# Tuning an antibody against a Bacillus WYL domain protein

The target is a WYL domain-containing protein from an unclassified Bacillus, possibly just one domain of it: MNSTLLRSLKEDSLLEIIYLSEKGQVSQRRIQVLDLTEEYVRAYCFLRKTNRTFKISNILSCRISSQRYKYSG

The starting antibody Fv, numbered sequentially along each chain: VH: EVQLVESGGALVQPGRSLRLSCAASGFTDSRDIMHWVRQAPGKGLEWVSGIDESIEWIGYADSVKGRFTISRDNAKNSLYLQVNSLRAEDTALYYCVKTSVEISESSLTYQLEVYWGQGTLVTVSS VL: DIVMTQFPLSLPVTPGEPASISCRSSQSYVGDDDVSTVDWYLQKPGQSPQLLIYLLSSRASGVPDRFSGSGSGTDFTLKISRVEAEDVGVYYCMQDQGEWTFGQGTRLEIK

Co-folded model of the target and the binder:
């Protein structure tokens, strides 16, 4: 998990994640990692079109994607 | 040594325009996000604009949207802010800010770094 | 729009004593699909701001362990276990949603 997040940050690669919210909801997200700690990752979330903070322990799966998106904020 | 040096601030009349510049030096090729943050005399910090070219993102505070334009020239390691239709409330010290994350693959460690310049003063007075 | 409100606005402290600064956001993202965090900055007299704490509780490079951050929901706290003379300045909380929203600042002074 952490090595994939670090690789995404270093390579500017998009990630596809399956995330479990604090309320037990499961969602798929496409994100661009901005920074991280042992516990949290701060990322731009393409679904929400804003920066979000995810708890790493709640990321159920994580994959590098080659596809990049354009957006305006 | 990492440095951010702002320039272009001046005393101007309302309705005029200025171009603020920020020259960056001493940085590696790590991914970064750059921002302008301003501080009116004796007041707190106010975010103005940001740019992250890796995801083609540009943002503006509502107070400056439509009047200010942020841009970046990577060949010159420079950040710009075109400030048009200046108002008295735009009077402030304008900081250039750069965020980056340094990663060591051998130890799987990382460190967020946030660098601030000294600021360039814009005074808007009739 | 998010508003970040700090309390107290002015904090006189005796050297060696603890200090605590509160920050409250007008909205919470905890009930959405992520967690809420803040970053903390210190602006010493005559200087540009410097990062103290990011992502709620992580200390920036060179920041002593007497600084700690915590919180959840809309309520966040910066604590200094023992205030030193070099800690004088204005403390800002900040929430990053692409756009940055700063609190109004807390001036810490030695009395």
């Amino acid at each position: 998990m952490n090595s994939t997040l670090l690789r995404s940050l270093k390579e500017d690669s998009l990630l596809e994640i399956i995330y479990l919210s604090e309320k037990g909801q499961v969602s798929q997200r496409r994100i661009q990692v901005l920074d991280l700690t042992e516990e949290y990752v701060r990322a731009y979330c393409f679904l929400r079109k804003t920066n979000r903070t995810f708890k790493i322990s709640n990321i159920l799966s994580c994959r590098i994607s080659s596809q990049r998106y354009k957006y305006s904020g | 040594e990492v440095q951010l040096v702002e320039s272009g601030g001046a005393l101007v009349q309302p309705g005029r325009s200025l171009r603020l510049s920020c020259a960056a030096s001493g940085f590696t090729d790590s991914r970064d996000i750059m921002h302008w943050v301003r501080q009116a005399p004796g007041k707190g910090l106010e975010w103005v604009s940001g740019i992250d070219e890796s995801i083609e993102w540009i943002g503006y505070a509502d107070s400056v949207k439509g009047r200010f334009t942020i841009s970046r020239d990577n060949a010159k390691n420079s950040l710009y802010l075109q400030v048009n239709s200046l108002r008295a409330e735009d009077t402030a010290l304008y900081y250039c800010v750069k965020t980056s994350v340094e990663i060591s693959e051998s130890s799987l460690t990382y460190q967020l770094e946030v660098y601030w310049g000294q600021g360039t003063l814009v005074t808007v007075s009739s | 729009d998010i508003v970040m409100t700090q309390f107290p606005l002015s904090l006189p402290v005796t050297p060696g004593e603890p200090a605590s600064i509160s920050c409250r956001s007008s909205q919470s993202y905890v009930g959405d699909d992520d967690v809420s965090t803040v970053d903390w900055y210190l602006q010493k007299p005559g200087q540009s701001p410097q990062l103290l704490i990011y992502l709620l509780s992580s200390r920036a490079s060179g920041v002593p362990d007497r600084f700690s951050g915590s919180g959840s929901g809309t309520d966040f706290t910066l604590k200094i276990s023992r205030v030193e003379a070099e800690d004088v300045g204005v403390y800002y909380c900040m929430q990053d949603q692409g756009e940055w929203t700063f609190g109004q600042g807390t001036r810490l002074e030695i009395k």

All structures and binding effects here are computed predictions that only experiments could confirm.

## 1. Light Leu55Val

If we introduce light Leu55Val, should we expect improvement? No, expect a decline. In CDR-L2, leucine rests against target Asp35, Leu36, Thr37 and Arg42. The variant cannot be placed reliably, so we can only suspect that valine is too short. The starting design remains the current lead.

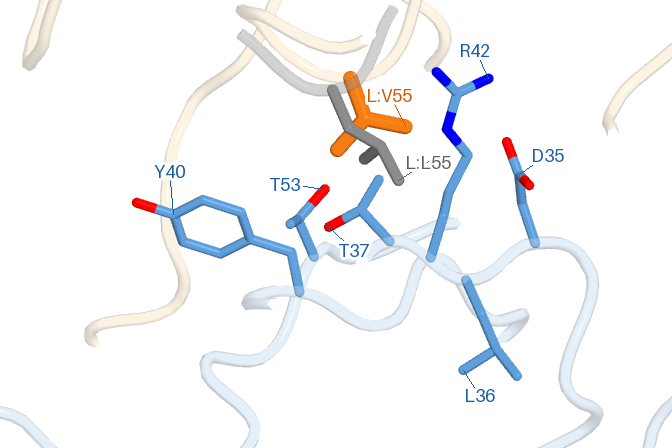
Light Leu55Val, old side chain gray and new orange, with target residues including Asp35, Thr37 and Arg42 in blue. Only one of the repeated predictions is pictured each time, with dashes for its possible hydrogen bonds; the text follows the consensus of the predictions, so the two can differ.

## 2. Heavy Ile55Val

Does the heavy Ile55Val variant hold the target as well as before? No, its predicted hold is weaker, and isoleucine stays. This CDR-H2 residue lies against target Gln32 and Tyr44. Losing a methyl group may loosen that fit, though the variant yields no dependable structure to check.

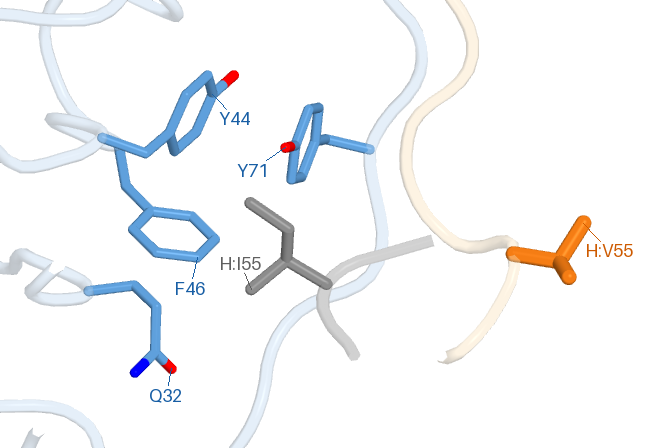
Heavy Ile55Val, overlaid on the earlier design's pose, near target Gln32 and Tyr44.

## 3. Heavy Leu108Asn and light Val38Ala

Is pairing heavy Leu108Asn with light Val38Ala harmful or helpful? Helpful, the prediction suggests, and both enter the current lead. In CDR-H3, leucine sits against target Leu6, which asparagine only grazes. Light position 38 makes no lasting target contact either way. Elsewhere, light Asp33 gains a salt bridge to target Arg52. The benefit may be indirect, and neither change can claim it alone.

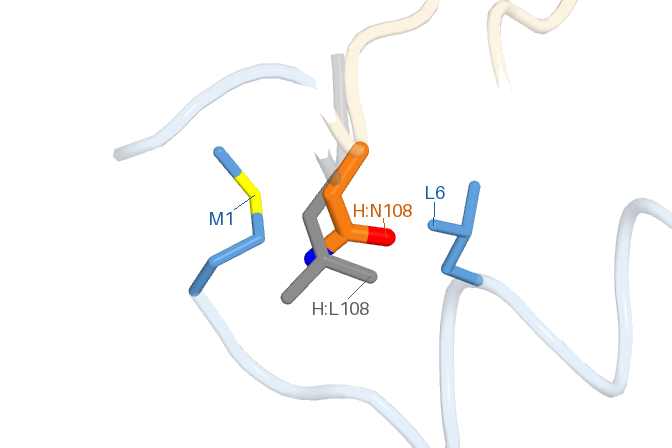
Heavy Leu108Asn beside target Met1 and Leu6.

## 4. Light Asp39Glu

Could you tell me whether light Asp39Glu improves affinity? No, predicted affinity drops, so aspartate stays. It forms a salt bridge from CDR-L1 to target Arg42. Glutamate keeps the charge but leaves the binding arrangement uncertain, suggesting that length matters too.

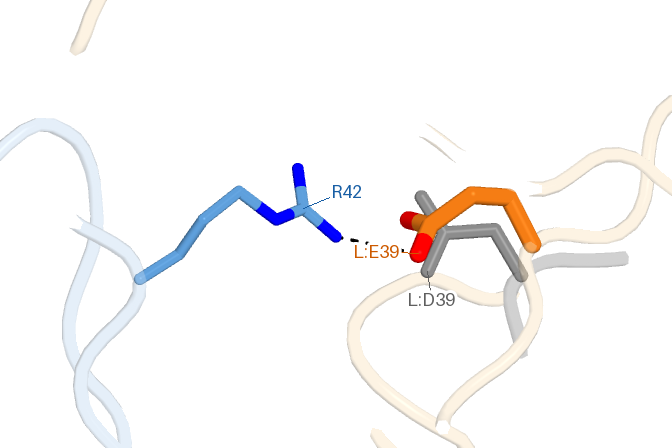
Light Asp39Glu beside target Arg42.

## 5. Light Leu55Lys

Should we expect light Leu55Lys to improve the binder? No, expect a steep decline. The current lead's leucine, which stays, contacts target Asp35, Thr37 and Arg42, while lysine gives no trustworthy placement. Since valine also fares worse, the site probably suits leucine's nonpolar shape, and a positive charge near target Arg42 may add a penalty.

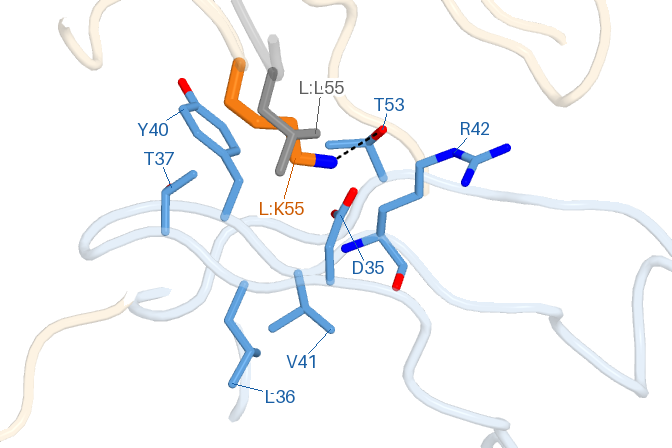
Light Leu55Lys among target Asp35, Thr37, Tyr40 and Arg42.

## 6. Heavy Arg31Tyr

Does the heavy Arg31Tyr variant still hold on as well? No, it is predicted to hold far less well and is dropped. The CDR-H1 arginine touches target Asp12 and forms a salt bridge with it. Tyrosine replaces a flexible, charged chain with a rigid, neutral ring, but without a reliable structure we cannot separate charge from shape.

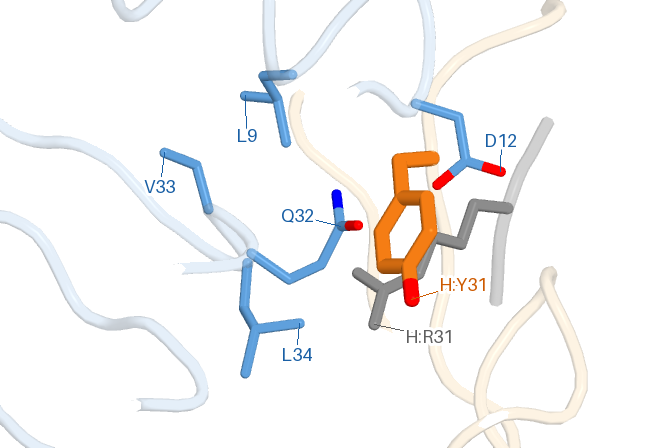
Heavy Arg31Tyr near target Asp12 and Gln32.

## 7. Heavy Tyr110Ala

Is heavy Tyr110Ala harmful or helpful? Helpful, by prediction, so alanine joins the current lead. The CDR-H3 tyrosine lies against target Leu6, Leu36 and Thr37, whereas alanine merely brushes target Leu6, Leu9 and Leu36. Heavy Asn108 now settles against target Leu6, so removing the ring may let the loop sit better.

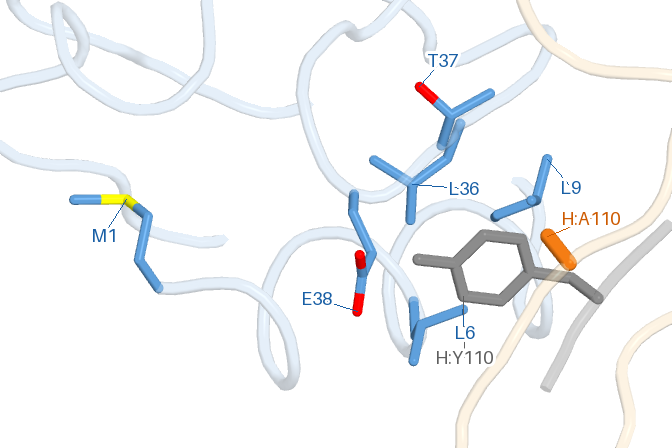
Heavy Tyr110Ala with target Leu6, Leu9, Leu36 and Thr37.

## 8. Heavy Ser54Phe and light Asp34Thr

Would you say that heavy Ser54Phe with light Asp34Thr improves affinity? Yes, computed affinity improves, and both carry forward. In CDR-H2, serine hardly reaches target Asp12 and Tyr69, while phenylalanine presses against them and target Gln32 and Tyr71. In CDR-L1, threonine keeps aspartate's contacts with target Arg52 and Phe54, minus the salt bridge to the arginine.

Heavy Arg31 also loses its bridge to target Asp12, so that bridge alone may not explain variant 6. Added packing plausibly outweighs these losses, though neither change is tested alone.

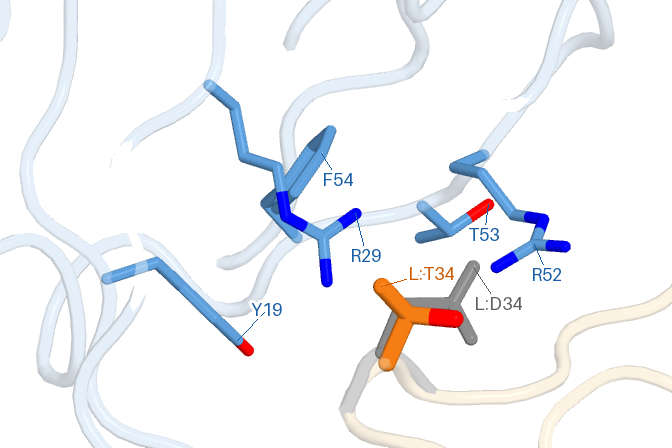
Light Asp34Thr near target Arg52, Thr53 and Phe54.

## 9. Heavy Ile103Trp

If we introduce heavy Ile103Trp, should the binder improve? No, a decline is expected, and isoleucine stays. From CDR-H3 it meets Leu6, Leu9 and Lys10 on a target helix. Tryptophan loses target Leu9, and heavy Asn108 loses its contact with target Leu6. The large ring probably fits the helix less neatly.

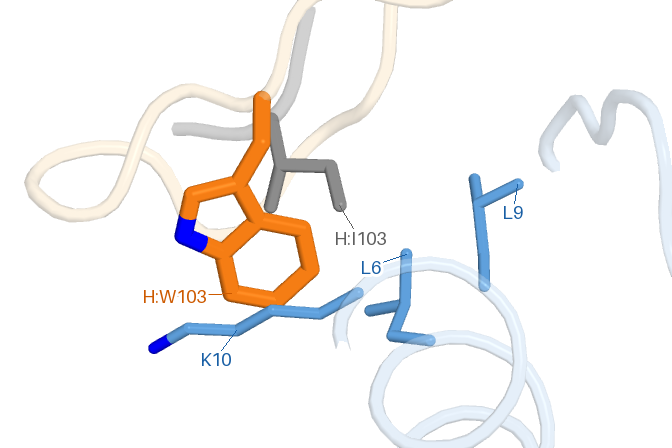
Heavy Ile103Trp beside target Leu6, Leu9 and Lys10.

## 10. Heavy Ala110Pro

Does the heavy Ala110Pro variant hold on as well as the current lead? Yes, about as well in the prediction, so alanine is retained. Proline turns faint contacts with target Leu6, Leu9 and Leu36 into close ones and adds target Met1. Heavy Asn108 gains a hydrogen bond to target Lys10. However, heavy Val101 loses target Leu9, and heavy Glu105 loses its salt bridge to target Lys10. The effects seem to cancel.

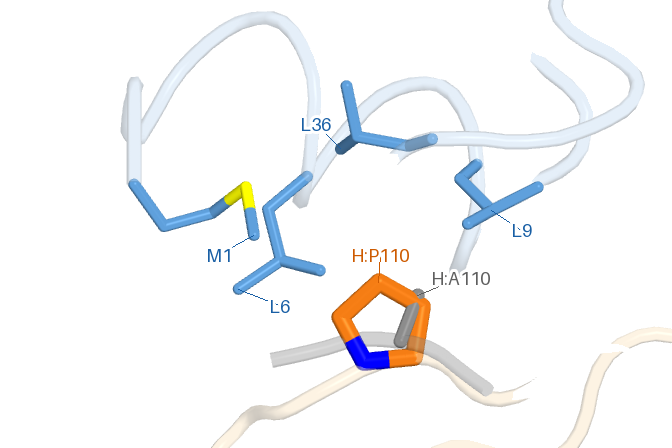
Heavy Ala110Pro with target Met1, Leu6, Leu9 and Leu36.

## 11. Heavy Asp52Glu and light Tyr54Arg

Is combining heavy Asp52Glu and light Tyr54Arg harmful or helpful? Neither, as modelled, and the pair is left out. Heavy position 52 shifts its glancing contact from target Leu34 to Gln32. In the light framework, tyrosine's packing against target Asp35 and Thr37 gives way to arginine's salt bridge with that aspartate and hydrogen bond to the target Leu36 backbone.

Heavy Arg31 regains its bridge to target Asp12 and hydrogen-bonds to the target Val33 backbone, while heavy Val101 loses target Asp35. The new polar bonds may only repay the lost packing.

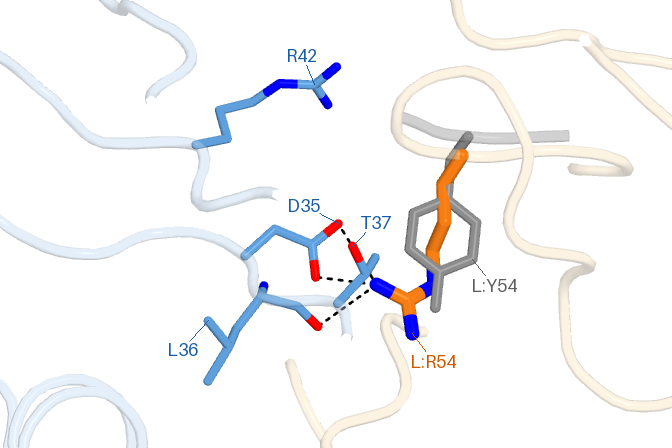
Light Tyr54Arg near target Asp35, Leu36 and Thr37.

## 12. Light Thr37Tyr

Can you tell whether light Thr37Tyr improves affinity? No, predicted affinity falls sharply, so threonine stays. Both side chains contact target Tyr40 and Thr53 from CDR-L1. With tyrosine, however, light Val35 loses its packing against target Thr53, as does light Leu56 against target Tyr40. The ring probably crowds its neighbors away.

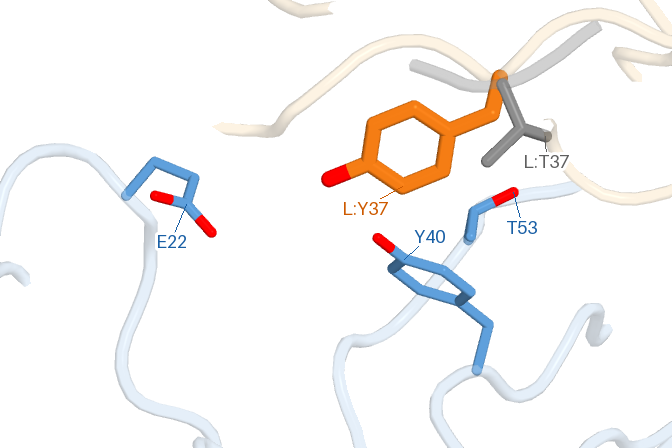
Light Thr37Tyr with target Glu22, Tyr40 and Thr53.

## 13. Light Tyr29Arg and Asp96Gly

Should we expect improvement from light Tyr29Arg with light Asp96Gly? No, expect a large decline, and neither is kept. The CDR-L1 tyrosine only skims target Arg52, and its replacement finds no consistent partner. The CDR-L3 aspartate lies against target Arg42, forms a salt bridge with it and hydrogen-bonds to target Asn51, whereas glycine scarcely reaches either.

Light Gln97 also loses its backbone hydrogen bond to target Thr50, and heavy Phe54 loses target Tyr71. Removing the aspartate is the likelier cause, but the pairing leaves that unproven.

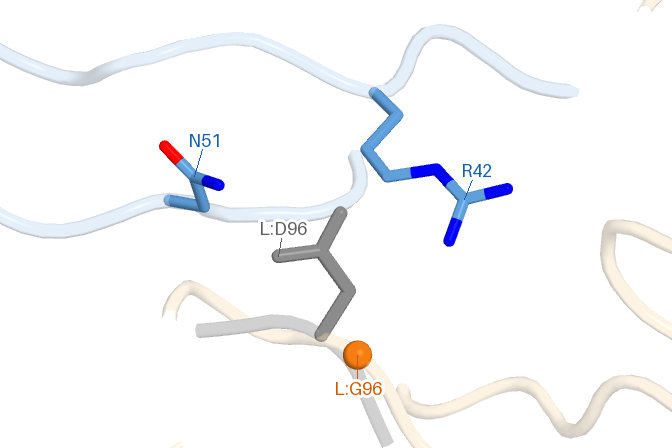
Light Asp96Gly beside target Arg42 and Asn51.

## 14. Heavy Ile103Asn and light Val35Met

With heavy Ile103Asn and light Val35Met, does the binder hold on as well? No, its modelled grip is much weaker, and both are discarded. Asparagine keeps target Leu6 but loses Leu9 and Lys10. In CDR-L1, methionine preserves valine's contacts with target Tyr40 and Thr53, including the backbone-to-backbone hydrogen bond with the latter, and adds target Glu22 and Lys55.

Light Thr37 loses target Tyr40 but gains a hydrogen bond to target Thr53, and heavy Arg31 recovers its bridge to target Asp12. Lost nonpolar contact with the helix may dominate, though either change could be responsible.

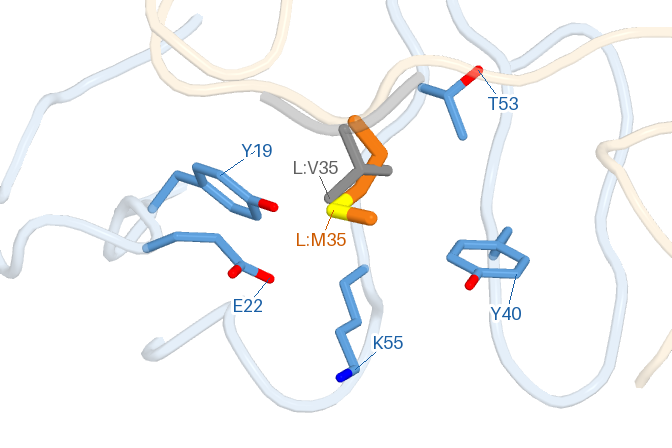
Light Val35Met among target Glu22, Tyr40, Thr53 and Lys55.

## 15. Heavy Glu105Tyr

Is heavy Glu105Tyr harmful or helpful? Neither, the prediction suggests, so glutamate stays in CDR-H3. Both residues lean on target Lys10, but only glutamate forms a salt bridge. Either that bridge contributes little or the ring compensates for it.

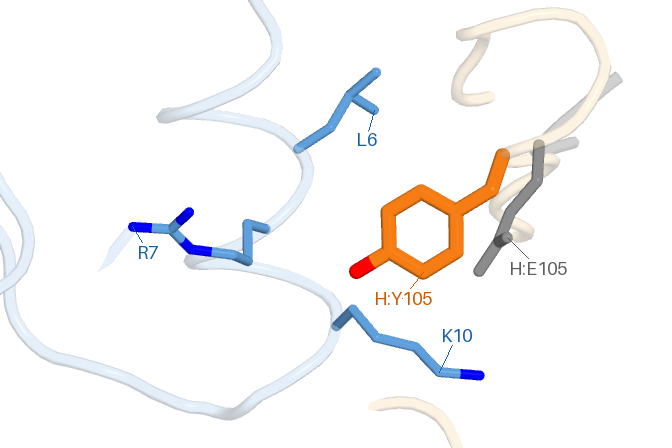
Heavy Glu105Tyr near target Leu6, Arg7 and Lys10.

## 16. Heavy Phe54Leu

Would you say that heavy Phe54Leu improves affinity? Yes, predicted affinity rises, and this variant becomes the current lead. Leucine retains target Asp12, Gln32 and Tyr71 while giving up Tyr69. An aromatic ring seems unnecessary here, but the contacts do not explain the gain.

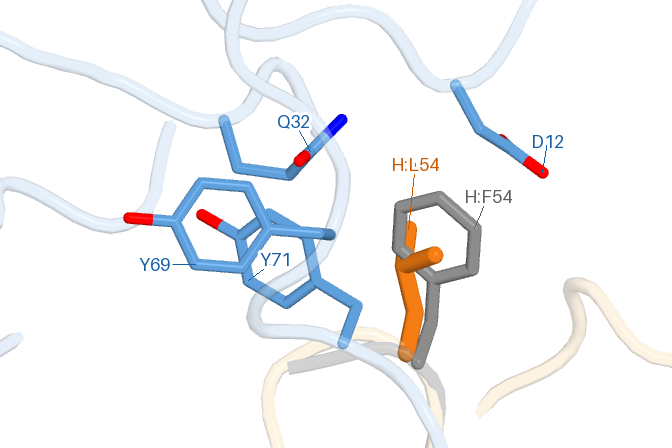
Heavy Phe54Leu with target Asp12, Gln32, Tyr69 and Tyr71.

## 17. Heavy Ile103Val and light Asp39Pro

If we introduce heavy Ile103Val and light Asp39Pro, should we expect improvement? No, expect a severe decline, so the current lead stands. Valine keeps target Leu9 and Lys10 and adds Leu6, while proline loses the salt bridge to target Arg42.

Light Asp96 loses its packing against that arginine, and light Leu55 loses target Tyr40, although heavy Ile55 gains target Phe46 and light Tyr29 gains a backbone hydrogen bond to target Arg52. Variant 4 makes proline the stronger suspect, without clearing valine.

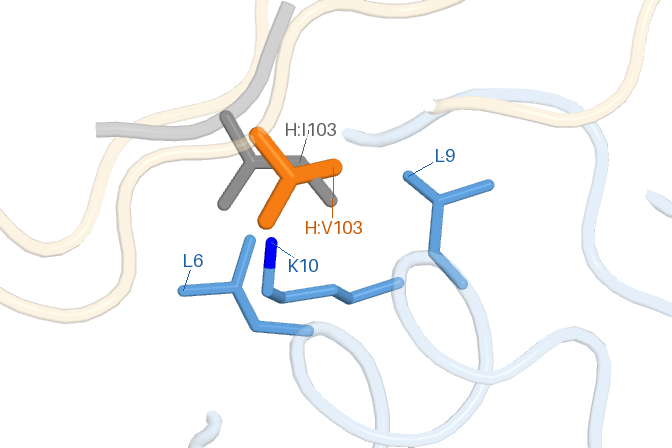
Heavy Ile103Val beside target Leu6, Leu9 and Lys10.

## The resulting design

The best design overall is variant 16: VH: EVQLVESGGALVQPGRSLRLSCAASGFTDSRDIMHWVRQAPGKGLEWVSGIDELIEWIGYADSVKGRFTISRDNAKNSLYLQVNSLRAEDTALYYCVKTSVEISESSNTAQLEVYWGQGTLVTVSS VL: DIVMTQFPLSLPVTPGEPASISCRSSQSYVGDDTVSTADWYLQKPGQSPQLLIYLLSSRASGVPDRFSGSGSGTDFTLKISRVEAEDVGVYYCMQDQGEWTFGQGTRLEIK

It carries heavy Ser54Leu, Leu108Asn and Tyr110Ala with light Asp34Thr and Val38Ala. It is predicted to be far better than the start, and its interface is modelled with confidence.

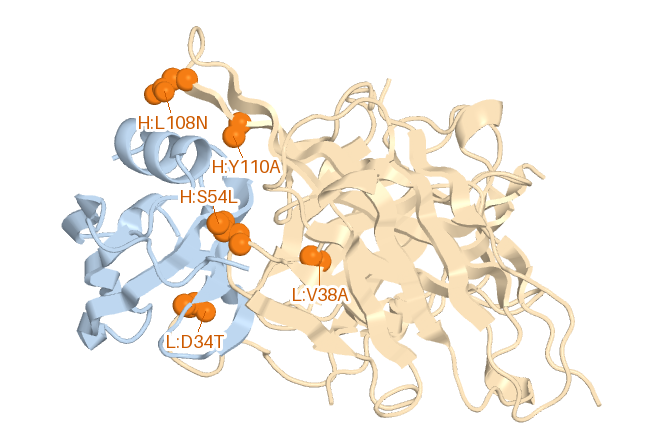
The final complex, target pale blue and binder pale orange, with side chains that differ from the start as orange spheres.

## What this target wants

On the light chain, the predictions favor aspartates at 39 and 96 facing target Arg42, with leucine at 55 alongside. They favor compact light Thr37 against target Tyr40 and Thr53. The best design also retains light Val35's backbone bond to target Thr53 and light Asp33's salt bridges to target Arg29, Arg48 and Arg52.

On the heavy chain, they favor medium-sized nonpolar side chains: Leu54 and Ile55 around target Gln32, and Ile103 against the helix. Heavy position 110 does well with alanine or proline, 105 accepts glutamate or tyrosine, and 31 strongly prefers arginine to tyrosine.

The predictions argue against large rings at light 37 or heavy 103, valine at either chain's position 55, lysine at light 55, and disturbing the aspartates around target Arg42. An added contact or salt bridge is no guarantee of a predicted gain, so check what the neighbors give up.